# Swaps in a nanobody against a Pseudoclavibacter PKD domain-containing protein

Target, from an unclassified Pseudoclavibacter: MSSLLTPVLCRPCGGGGGGARLTAPAPPRSFTVSDVLTLAPASVSLMAEPSTWSIVGSHTNFFTTATKHTASGTVLGYPVTATFTPVSYRWDSGDGTTRETTTPGASWAALGQEDFTATATSHVYREKATVQASVTVVYTASVTLANGTSIPVTGTLDRASAAVAIELFTADTVITVGDCSEHPQQPRC

Starting nanobody: EVQLVESGGGLVQPGGSLRLSCAASGGTLGNSWVGWFRQAPGKEREFVAAIRSSRRTIAYADSVKGRFTISADNSKNTAYLQMNSLKPEDTAVYYCAKDSSGGSADWGQGTLVTVSS

The two are predicted to dock like this:
């Protein structure tokens, strides 16, 4: 219960009068989202595949790389480290569709899937357009005091990504085969 | 930031062929989508073709499928658009673009293709 109590008591508290010094106020049992807003979670990005265009009728794959992370500062006079933990993801496809997941998704390559296939966080557009897509990451938080004590934060914090413009086209896809393992005789192998 | 330079445009008769090149510098075409787009006078820009060579995926607009072929040569850091059986409707400025995850794109300055008698 050490250094967090010091700011209230500093400096020439000179009284020789003995132990009249009260303990500094105890930290609260919890903080609210309002209390930690100045420590704001790190910015987030929407990842899209393809990134600036996609095909009507095919899946467009969305993901984000938001992670658990920390930020330090002062909350209600206490020097603290806040820990932000992603717990859900709201996907705005920009066509009036929204969706919530508990996974941040991943690229097709990371999932071991072919391009334009369905994922937990993919979306199929139905009309040619340009849309503005985004993701909002929902964090929970906790606060760690200087003495290592962890104090929970009630409520959640949202961080929205910047919008990503995606042009939607009618097109046909071709997945080529014939890499070097299948066609070792090719000149580029 | 990757810089892209298109070349290979010109005047060609209907039924003719051209090959466009998109050479990259300041970075690689690599794991990104590389695409060709075109814009005719008074029209909106339209998609032509794209390739993601690291995953062997290609997309073609319906209007060019069977006539145009997109490819990439990673050793030359260059993408190509082979255009065969050209029609007057293919007349446009052709742009290449490189996408990356996160919604950014780099564009070339364009090369003019005119299909006329």
């Amino acid at each position: 219960m050490s250094s967090l109590l010091t700011p209230v008591l500093c400096r020439p508290c000179g009284g020789g009068g003995g132990g009249a010094r009260l303990t500094a106020p105890a930290p609260p049992r919890s903080f609210t989202v309002s209390d930690v807003l100045t420590l704001a979670p790190a910015s987030v990005s929407l990842m899209a595949e393809p990134s600036t265009w996609s095909i009507v009728g095919s899946h467009t794959n969305f993901f984000t790389t938001a992670t658990k992370h920390t930020a330090s500062g002062t909350v209600l006079g206490y020097p603290v480290t806040a820990t932000f933990t992603p717990v859900s993801y709201r996907w705005d496809s920009g066509d009036g569709t929204t969706r919530e997941t508990t996974t941040p998704g991943a690229s097709w390559a990371a999932l071991g899937q072919e391009d334009f296939t369905a994922t937990a966080t993919s979306h199929v557009y139905r009309e040619k357009a340009t849309v503005q897509a985004s993701v909002t990451v929902v964090y929970t938080a906790s606060v760690t005091l200087a003495n290592g004590t962890s104090i929970p934060v009630t409520g959640t914090l949202d961080r929205a990504s910047a919008a990503v413009a995606i042009e939607l086209f009618t097109a046909d896809t071709v997945i080529t085969v014939g890499d070097c393992s299948e066609h070792p005789q090719q000149p580029r192998c | 930031e990757v810089q892209l330079v298109e070349s290979g445009g010109g005047l060609v008769q209907p039924g003719g062929s051209l090959r466009l090149s998109c050479a990259a510098s300041g970075g690689t075409l690599g794991n990104s989508w590389v695409g060709w787009f075109r814009q005719a006078p008074g029209k909106e820009r339209e998609f032509v073709a794209a390739i993601r060579s690291s995953r062997r995926t290609i997309a073609y607009a319906d209007s060019v499928k069977g006539r145009f072929t997109i490819s990439a040569d990673n050793s030359k850091n260059t993408a190509y658009l082979q255009m065969n059986s050209l029609k007057p409707e293919d007349t446009a400025v052709y742009y290449c673009a490189k996408d990356s995850s996160g919604g950014s794109a780099d564009w070339g300055q364009g090369t003019l293709v005119t299909v006329s008698s």

The site included target loop residues P50–T52 and Q113–F116, helical W108, and strand residues E49, W53, E167 and F169. Numbering is sequential along each chain, and all swaps were in the binder. All structures and binding effects described here were predicted, not measured.

## W to F at position 33, G to H at position 103

This mutant came out ahead of the starting design in the prediction. In a shifted pose, F33 in CDR1 kept the tryptophan's packing against target P50, W53, D115 and F116 and added W108. H103 in CDR3 only grazed the target. The smaller ring may have fitted better, though neither swap was tested alone. Both were kept.

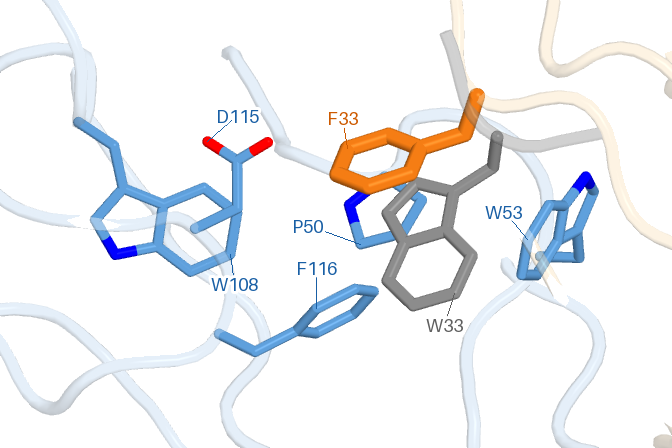
W to F at position 33 (old side chain gray, new orange), with target P50, W53, W108, D115 and F116 in blue. Each close-up shows one of several predicted models, with close polar atoms joined by dashes; the text follows the consensus of the predictions, so the two can differ.

## S to G at position 100, A to S at position 105

The prediction put this pair ahead, and it became the best design so far. G100 in CDR3 added a backbone-to-backbone hydrogen bond with target S51, perhaps through glycine's flexibility. S105 made no lasting contact.

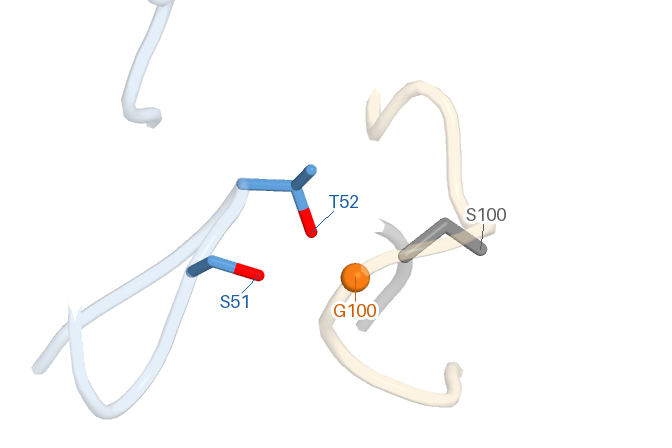
S to G at position 100, with target S51 and T52.

## F to Y at position 33, S to L at position 104

This mutant came out behind in the prediction. Y33 hydrogen-bonded to target D115 but lost W108, and binder T57 lost its own bond to D115 as the pose shifted. The hydroxyl may merely have displaced an existing partner. L104, like serine, lay against target E167.

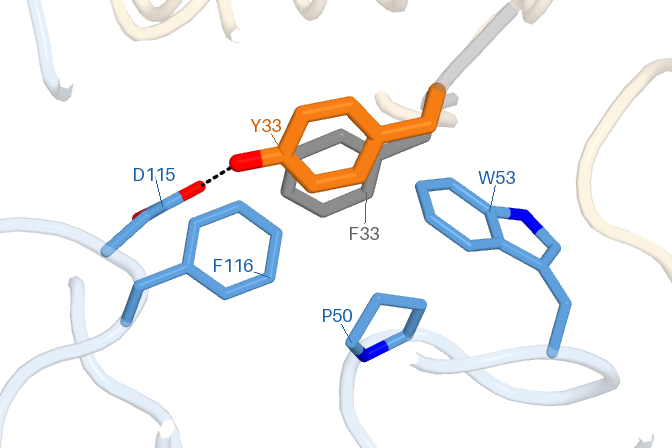
F to Y at position 33, old binder overlaid on the new pose, with target P50, W53, D115 and F116.

## R to Y at position 52, K to T at position 98

These swaps fell far behind in the prediction. R52 in CDR2 had formed salt bridges with target E49 and D115, whereas neutral Y52 held no contact. That loss was the likelier cause, since position 98 only brushed the target.

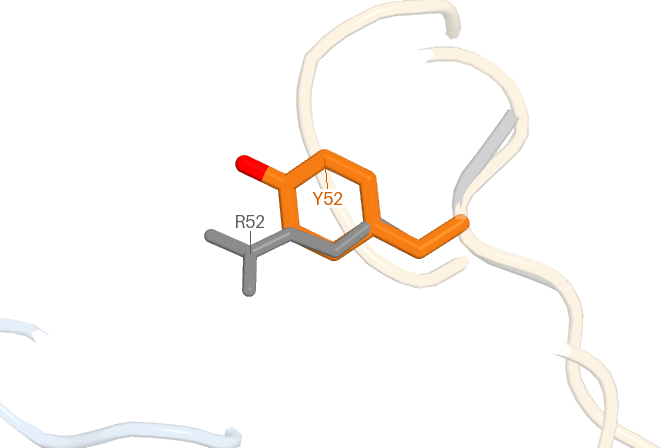
R to Y at position 52, old binder overlaid on the new pose, with no target residue close enough to draw.

## D to G at position 99, S to T at position 104

The prediction placed this mutant behind. D99 in CDR3 had packed against target P50, S51 and W53 and hydrogen-bonded to the S51 backbone. Glycine, lacking a side chain, barely reached S51, and T104 lost target E167.

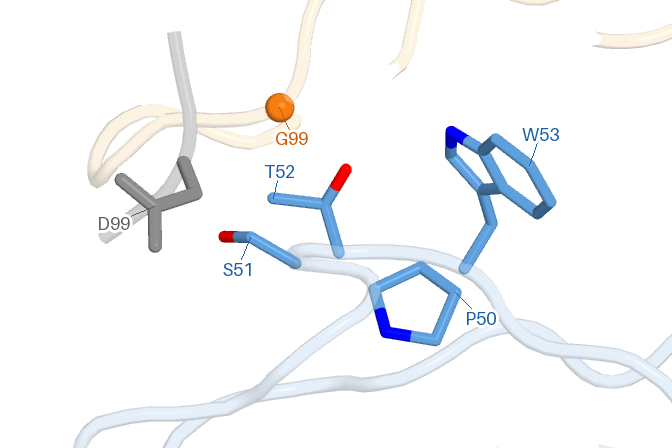
D to G at position 99, with target P50, S51, T52 and W53.

## G to T at position 35, G to S at position 102

This pair came out behind in the prediction. T35 gained packing and a hydrogen bond with target W53, but binder F33 lost target W108, and S102 made no lasting contact. Added bulk beside W53 may have disturbed neighboring contacts.

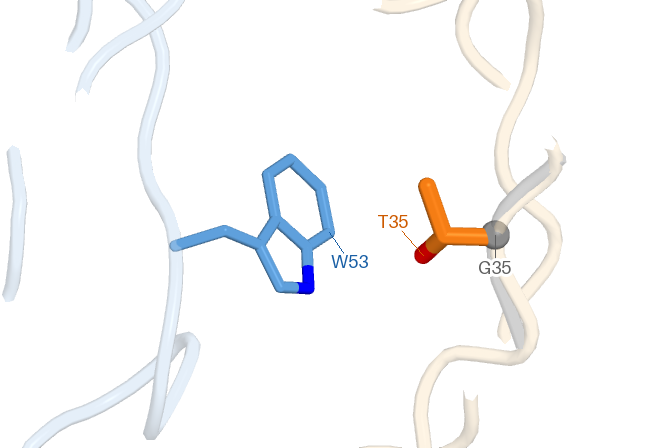
G to T at position 35, old binder overlaid on the new pose, with target W53.

## F to L at position 33, G to D at position 35

The predicted result lay far behind the best design so far. L33 retained only target W53 and F116, while D35 set a charge against the W53 ring, probably a poor match. Binder R52 also lost its salt bridge to target E49.

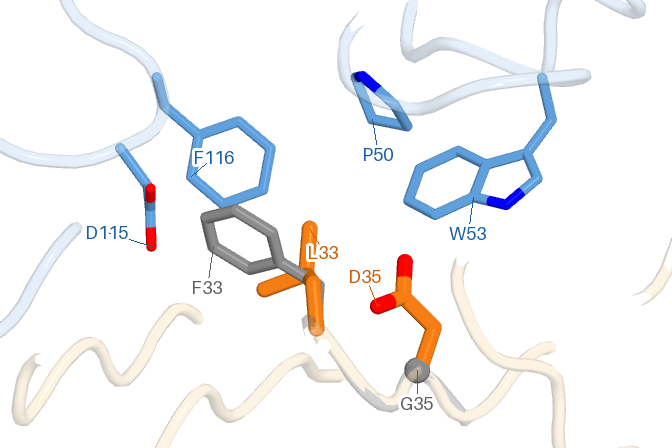
F to L at position 33 and G to D at position 35, old binder overlaid on the new pose, with target P50, W53, D115 and F116.

## D to Y at position 99, G to L at position 100

This mutant ended behind in the prediction. L100 reached target W53, E167 and F169 in a shifted pose, but both positions lost their hydrogen bonds to target S51. Hydrophobic packing apparently did not replace them.

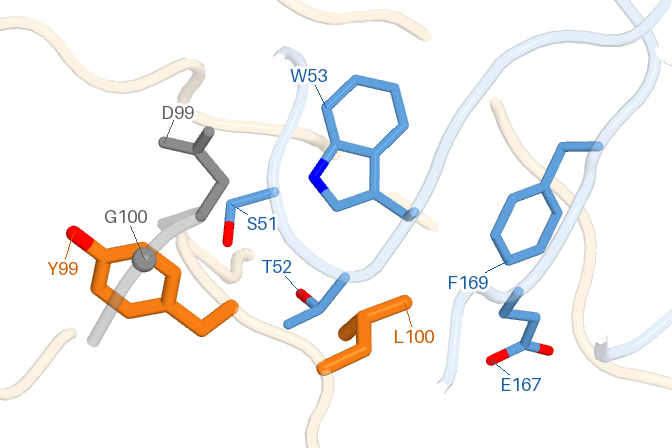
D to Y at position 99 and G to L at position 100, old binder overlaid on the new pose, with target S51, T52, W53, E167 and F169.

## R to K at position 55, A to W at position 97, D to Y at position 99, H to K at position 103

Together these came out far behind in the prediction. R55 in CDR2 had packed against target W108 and A109 and formed a salt bridge with D115. K55 kept only a bond to the target Q113 backbone, suggesting that charge alone could not replace arginine's flat guanidinium group. W97 met target W53, but Y99 lost it, and K103 made only glancing contact.

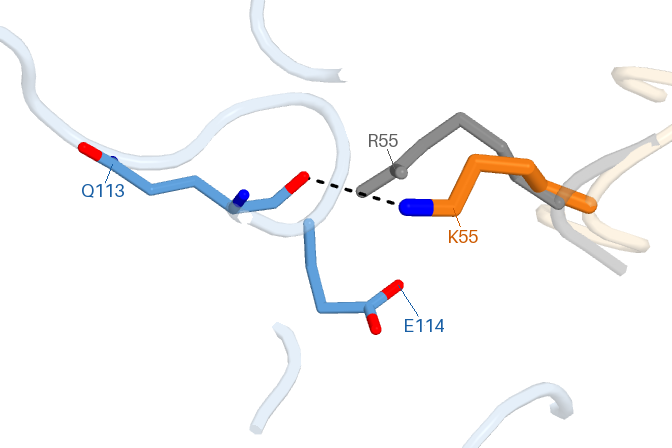
R to K at position 55, old binder overlaid on the new pose, with target Q113 and E114.

## F to I at position 33, R to V at position 55, D to M at position 99, S to R at position 104

The prediction left this mutant far behind, without a reliable pose. Binder F33, R55 and D99 had all been well engaged, but their contributions could not be separated.

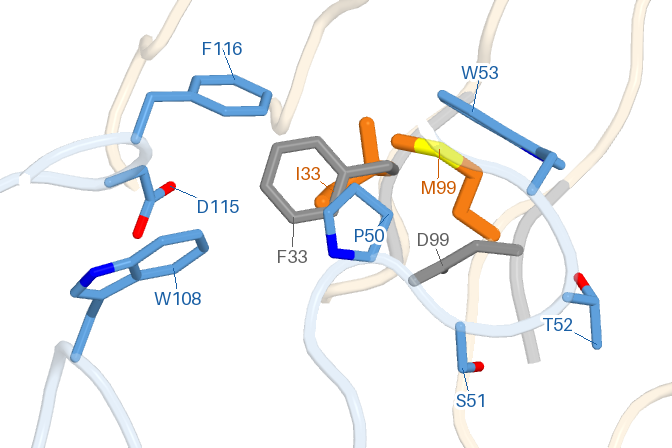
F to I at position 33 and D to M at position 99, laid onto the earlier pose, with target P50–W53, W108, D115 and F116.

## V to M at position 34, R to S at position 55, D to N at position 99, G to A at position 102

This set also finished far behind in the prediction. N99 preserved the aspartate's contacts, and positions 34 and 102 were peripheral. Suspicion therefore fell on short S55, which hydrogen-bonded to target D115 but lost the salt bridge and packing.

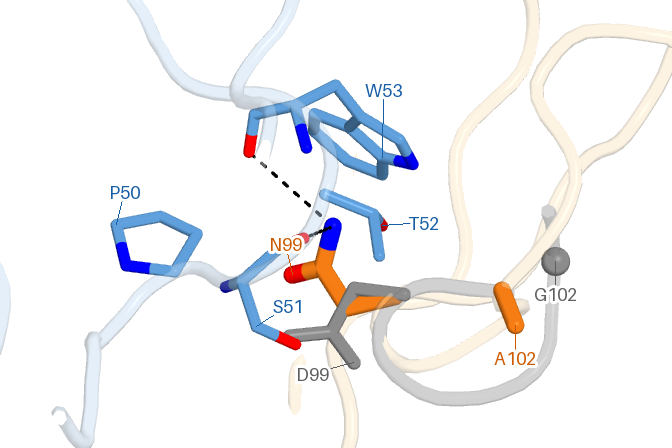
D to N at position 99 and G to A at position 102, old binder overlaid on the new pose, with target P50–W53.

## T to I at position 57, D to Q at position 99

These swaps came out far behind in the prediction. Without a hydroxyl, I57 in CDR2 could not hydrogen-bond to target D115, and it also lost F116. The longer Q99 kept its bond to target S51 but lost W53.

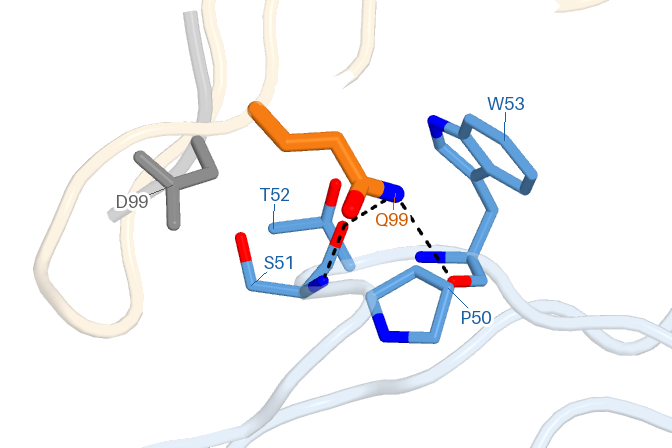
D to Q at position 99, with target P50–W53.

## T to R at position 57, G to S at position 100

In the prediction, this mutant dropped far behind. R57 gained a salt bridge with target E114 but gave up the D115 hydrogen bond and F116 packing. Restoring serine at position 100 removed the backbone-to-backbone bond with target S51.

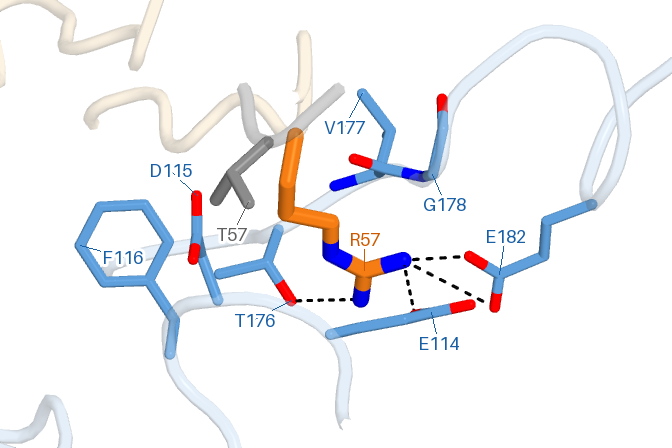
T to R at position 57, old binder overlaid on the new pose, with target residues including E114, D115, F116 and T176.

## F to G at position 33, R to D at position 55

This pair was predicted far behind, and no dependable pose emerged. Glycine removed the ring that had packed against target W53, and D55 would probably repel target D115.

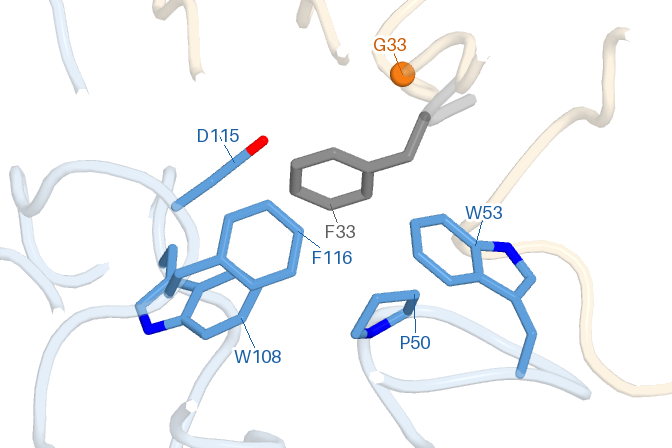
F to G at position 33, with target P50, W53, W108, D115 and F116.

## D to Q at position 99, S to D at position 105

The mutant came out behind in the prediction. D105 gained a hydrogen bond to target T52, but the pose shifted, Q99 stopped packing against target S51, and binder G100 lost its bonds to that residue. The trade appeared unfavorable.

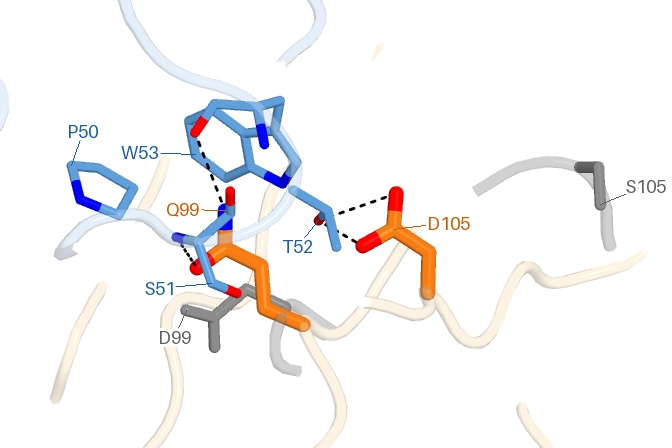
D to Q at position 99 and S to D at position 105, old binder overlaid on the new pose, with target P50–W53.

## F to M at position 33, D to Y at position 99

The prediction set these swaps far behind. Flexible M33 held only target D115 and F116, while Y99 lay against target E49 and P50 without the S51 hydrogen bond. Neither still packed against target W53, a plausible cause.

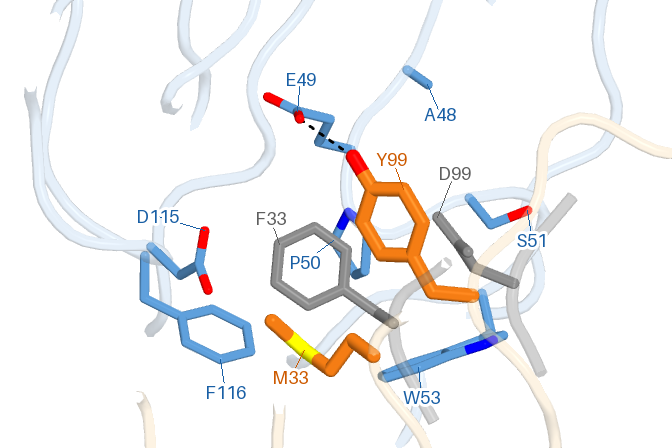
F to M at position 33 and D to Y at position 99, with target A48–S51, W53, D115 and F116.

## L to I at position 29, N to D at position 31, I to T at position 58, H to L at position 103

This mutant came out ahead in the prediction and became the best design so far. Hydrophobic L103 packed against target A165, where histidine had held no contact. Binder S104 gained a backbone hydrogen bond to target E167, and binder W107 met target W53. T58 grazed target T176–G178, while I29 and D31 made no lasting contact. No swap could be credited alone.

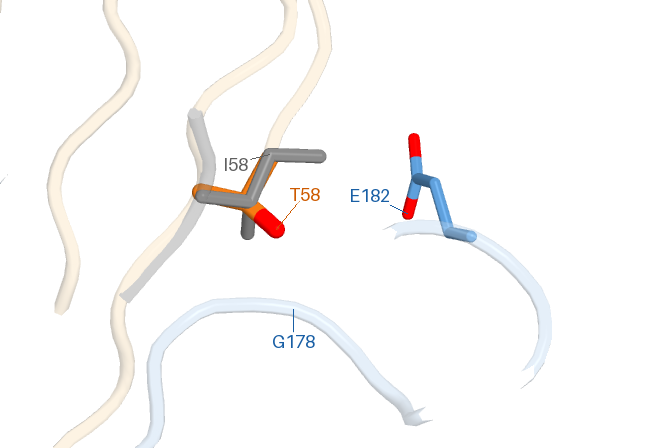
I to T at position 58, old binder overlaid on the new pose, with target G178 and E182.

## R to S at position 52, G to E at position 100, G to A at position 102, S to Q at position 104

These swaps landed far behind in the prediction. S52 hydrogen-bonded to target D115 but could form no salt bridges. E100 lost the bonds to target S51 and T52, and Q104 those to target E167. New packing by A102 against target T52 and W53 apparently did not compensate.

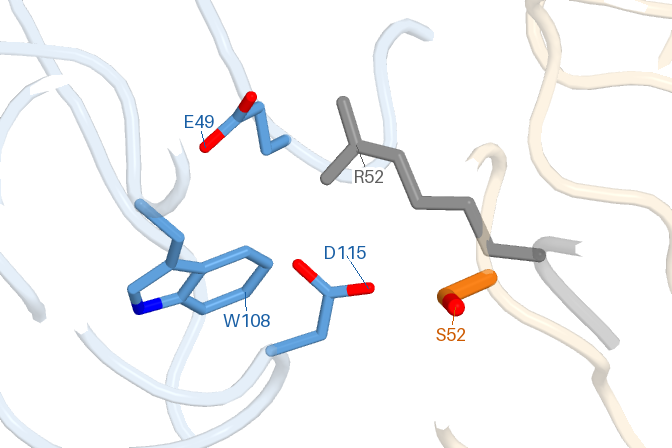
R to S at position 52, with target E49, W108 and D115.

## The final design

The best design overall carried I29, D31, F33, T58, G100, L103 and S105. It came out far ahead of the start in the prediction, with a confidently modelled interface.

Final nanobody: EVQLVESGGGLVQPGGSLRLSCAASGGTIGDSFVGWFRQAPGKEREFVAAIRSSRRTTAYADSVKGRFTISADNSKNTAYLQMNSLKPEDTAVYYCAKDGSGLSSDWGQGTLVTVSS

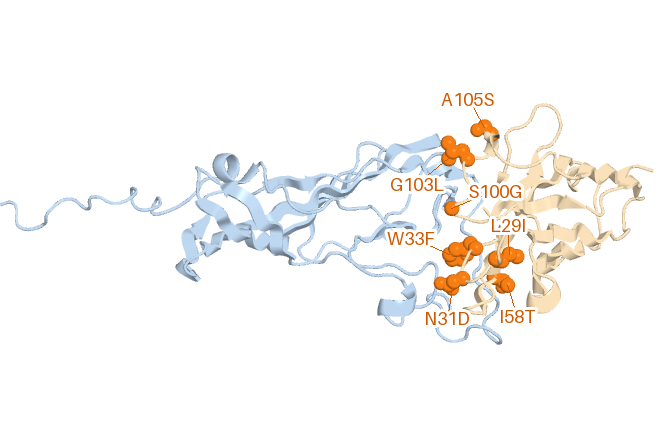
The final complex, target pale blue and binder pale orange, with side chains that differ from the start as orange spheres.

## What the predictions favored

Because swaps came in groups, these preferences were inferred. The predictions favored phenylalanine at binder position 33, against target P50, W53, W108 and F116. The acidic patch at target E49 and D115 suited arginines at binder positions 52 and 55, with a small hydroxyl-bearing threonine at 57.

In CDR3, they favored D99 and flexible G100 for hydrogen bonding along target S51 and T52, hydrophobic L103 against target A165, and S104 beside target E167. Binder framework residues F37 and W107 covered target W53 and F169.

The predictions argued against replacing either arginine, putting a non-aromatic side chain at position 33, or adding bulk at positions 35, 99 and 100. New contacts did not appear to pay when they cost established ones.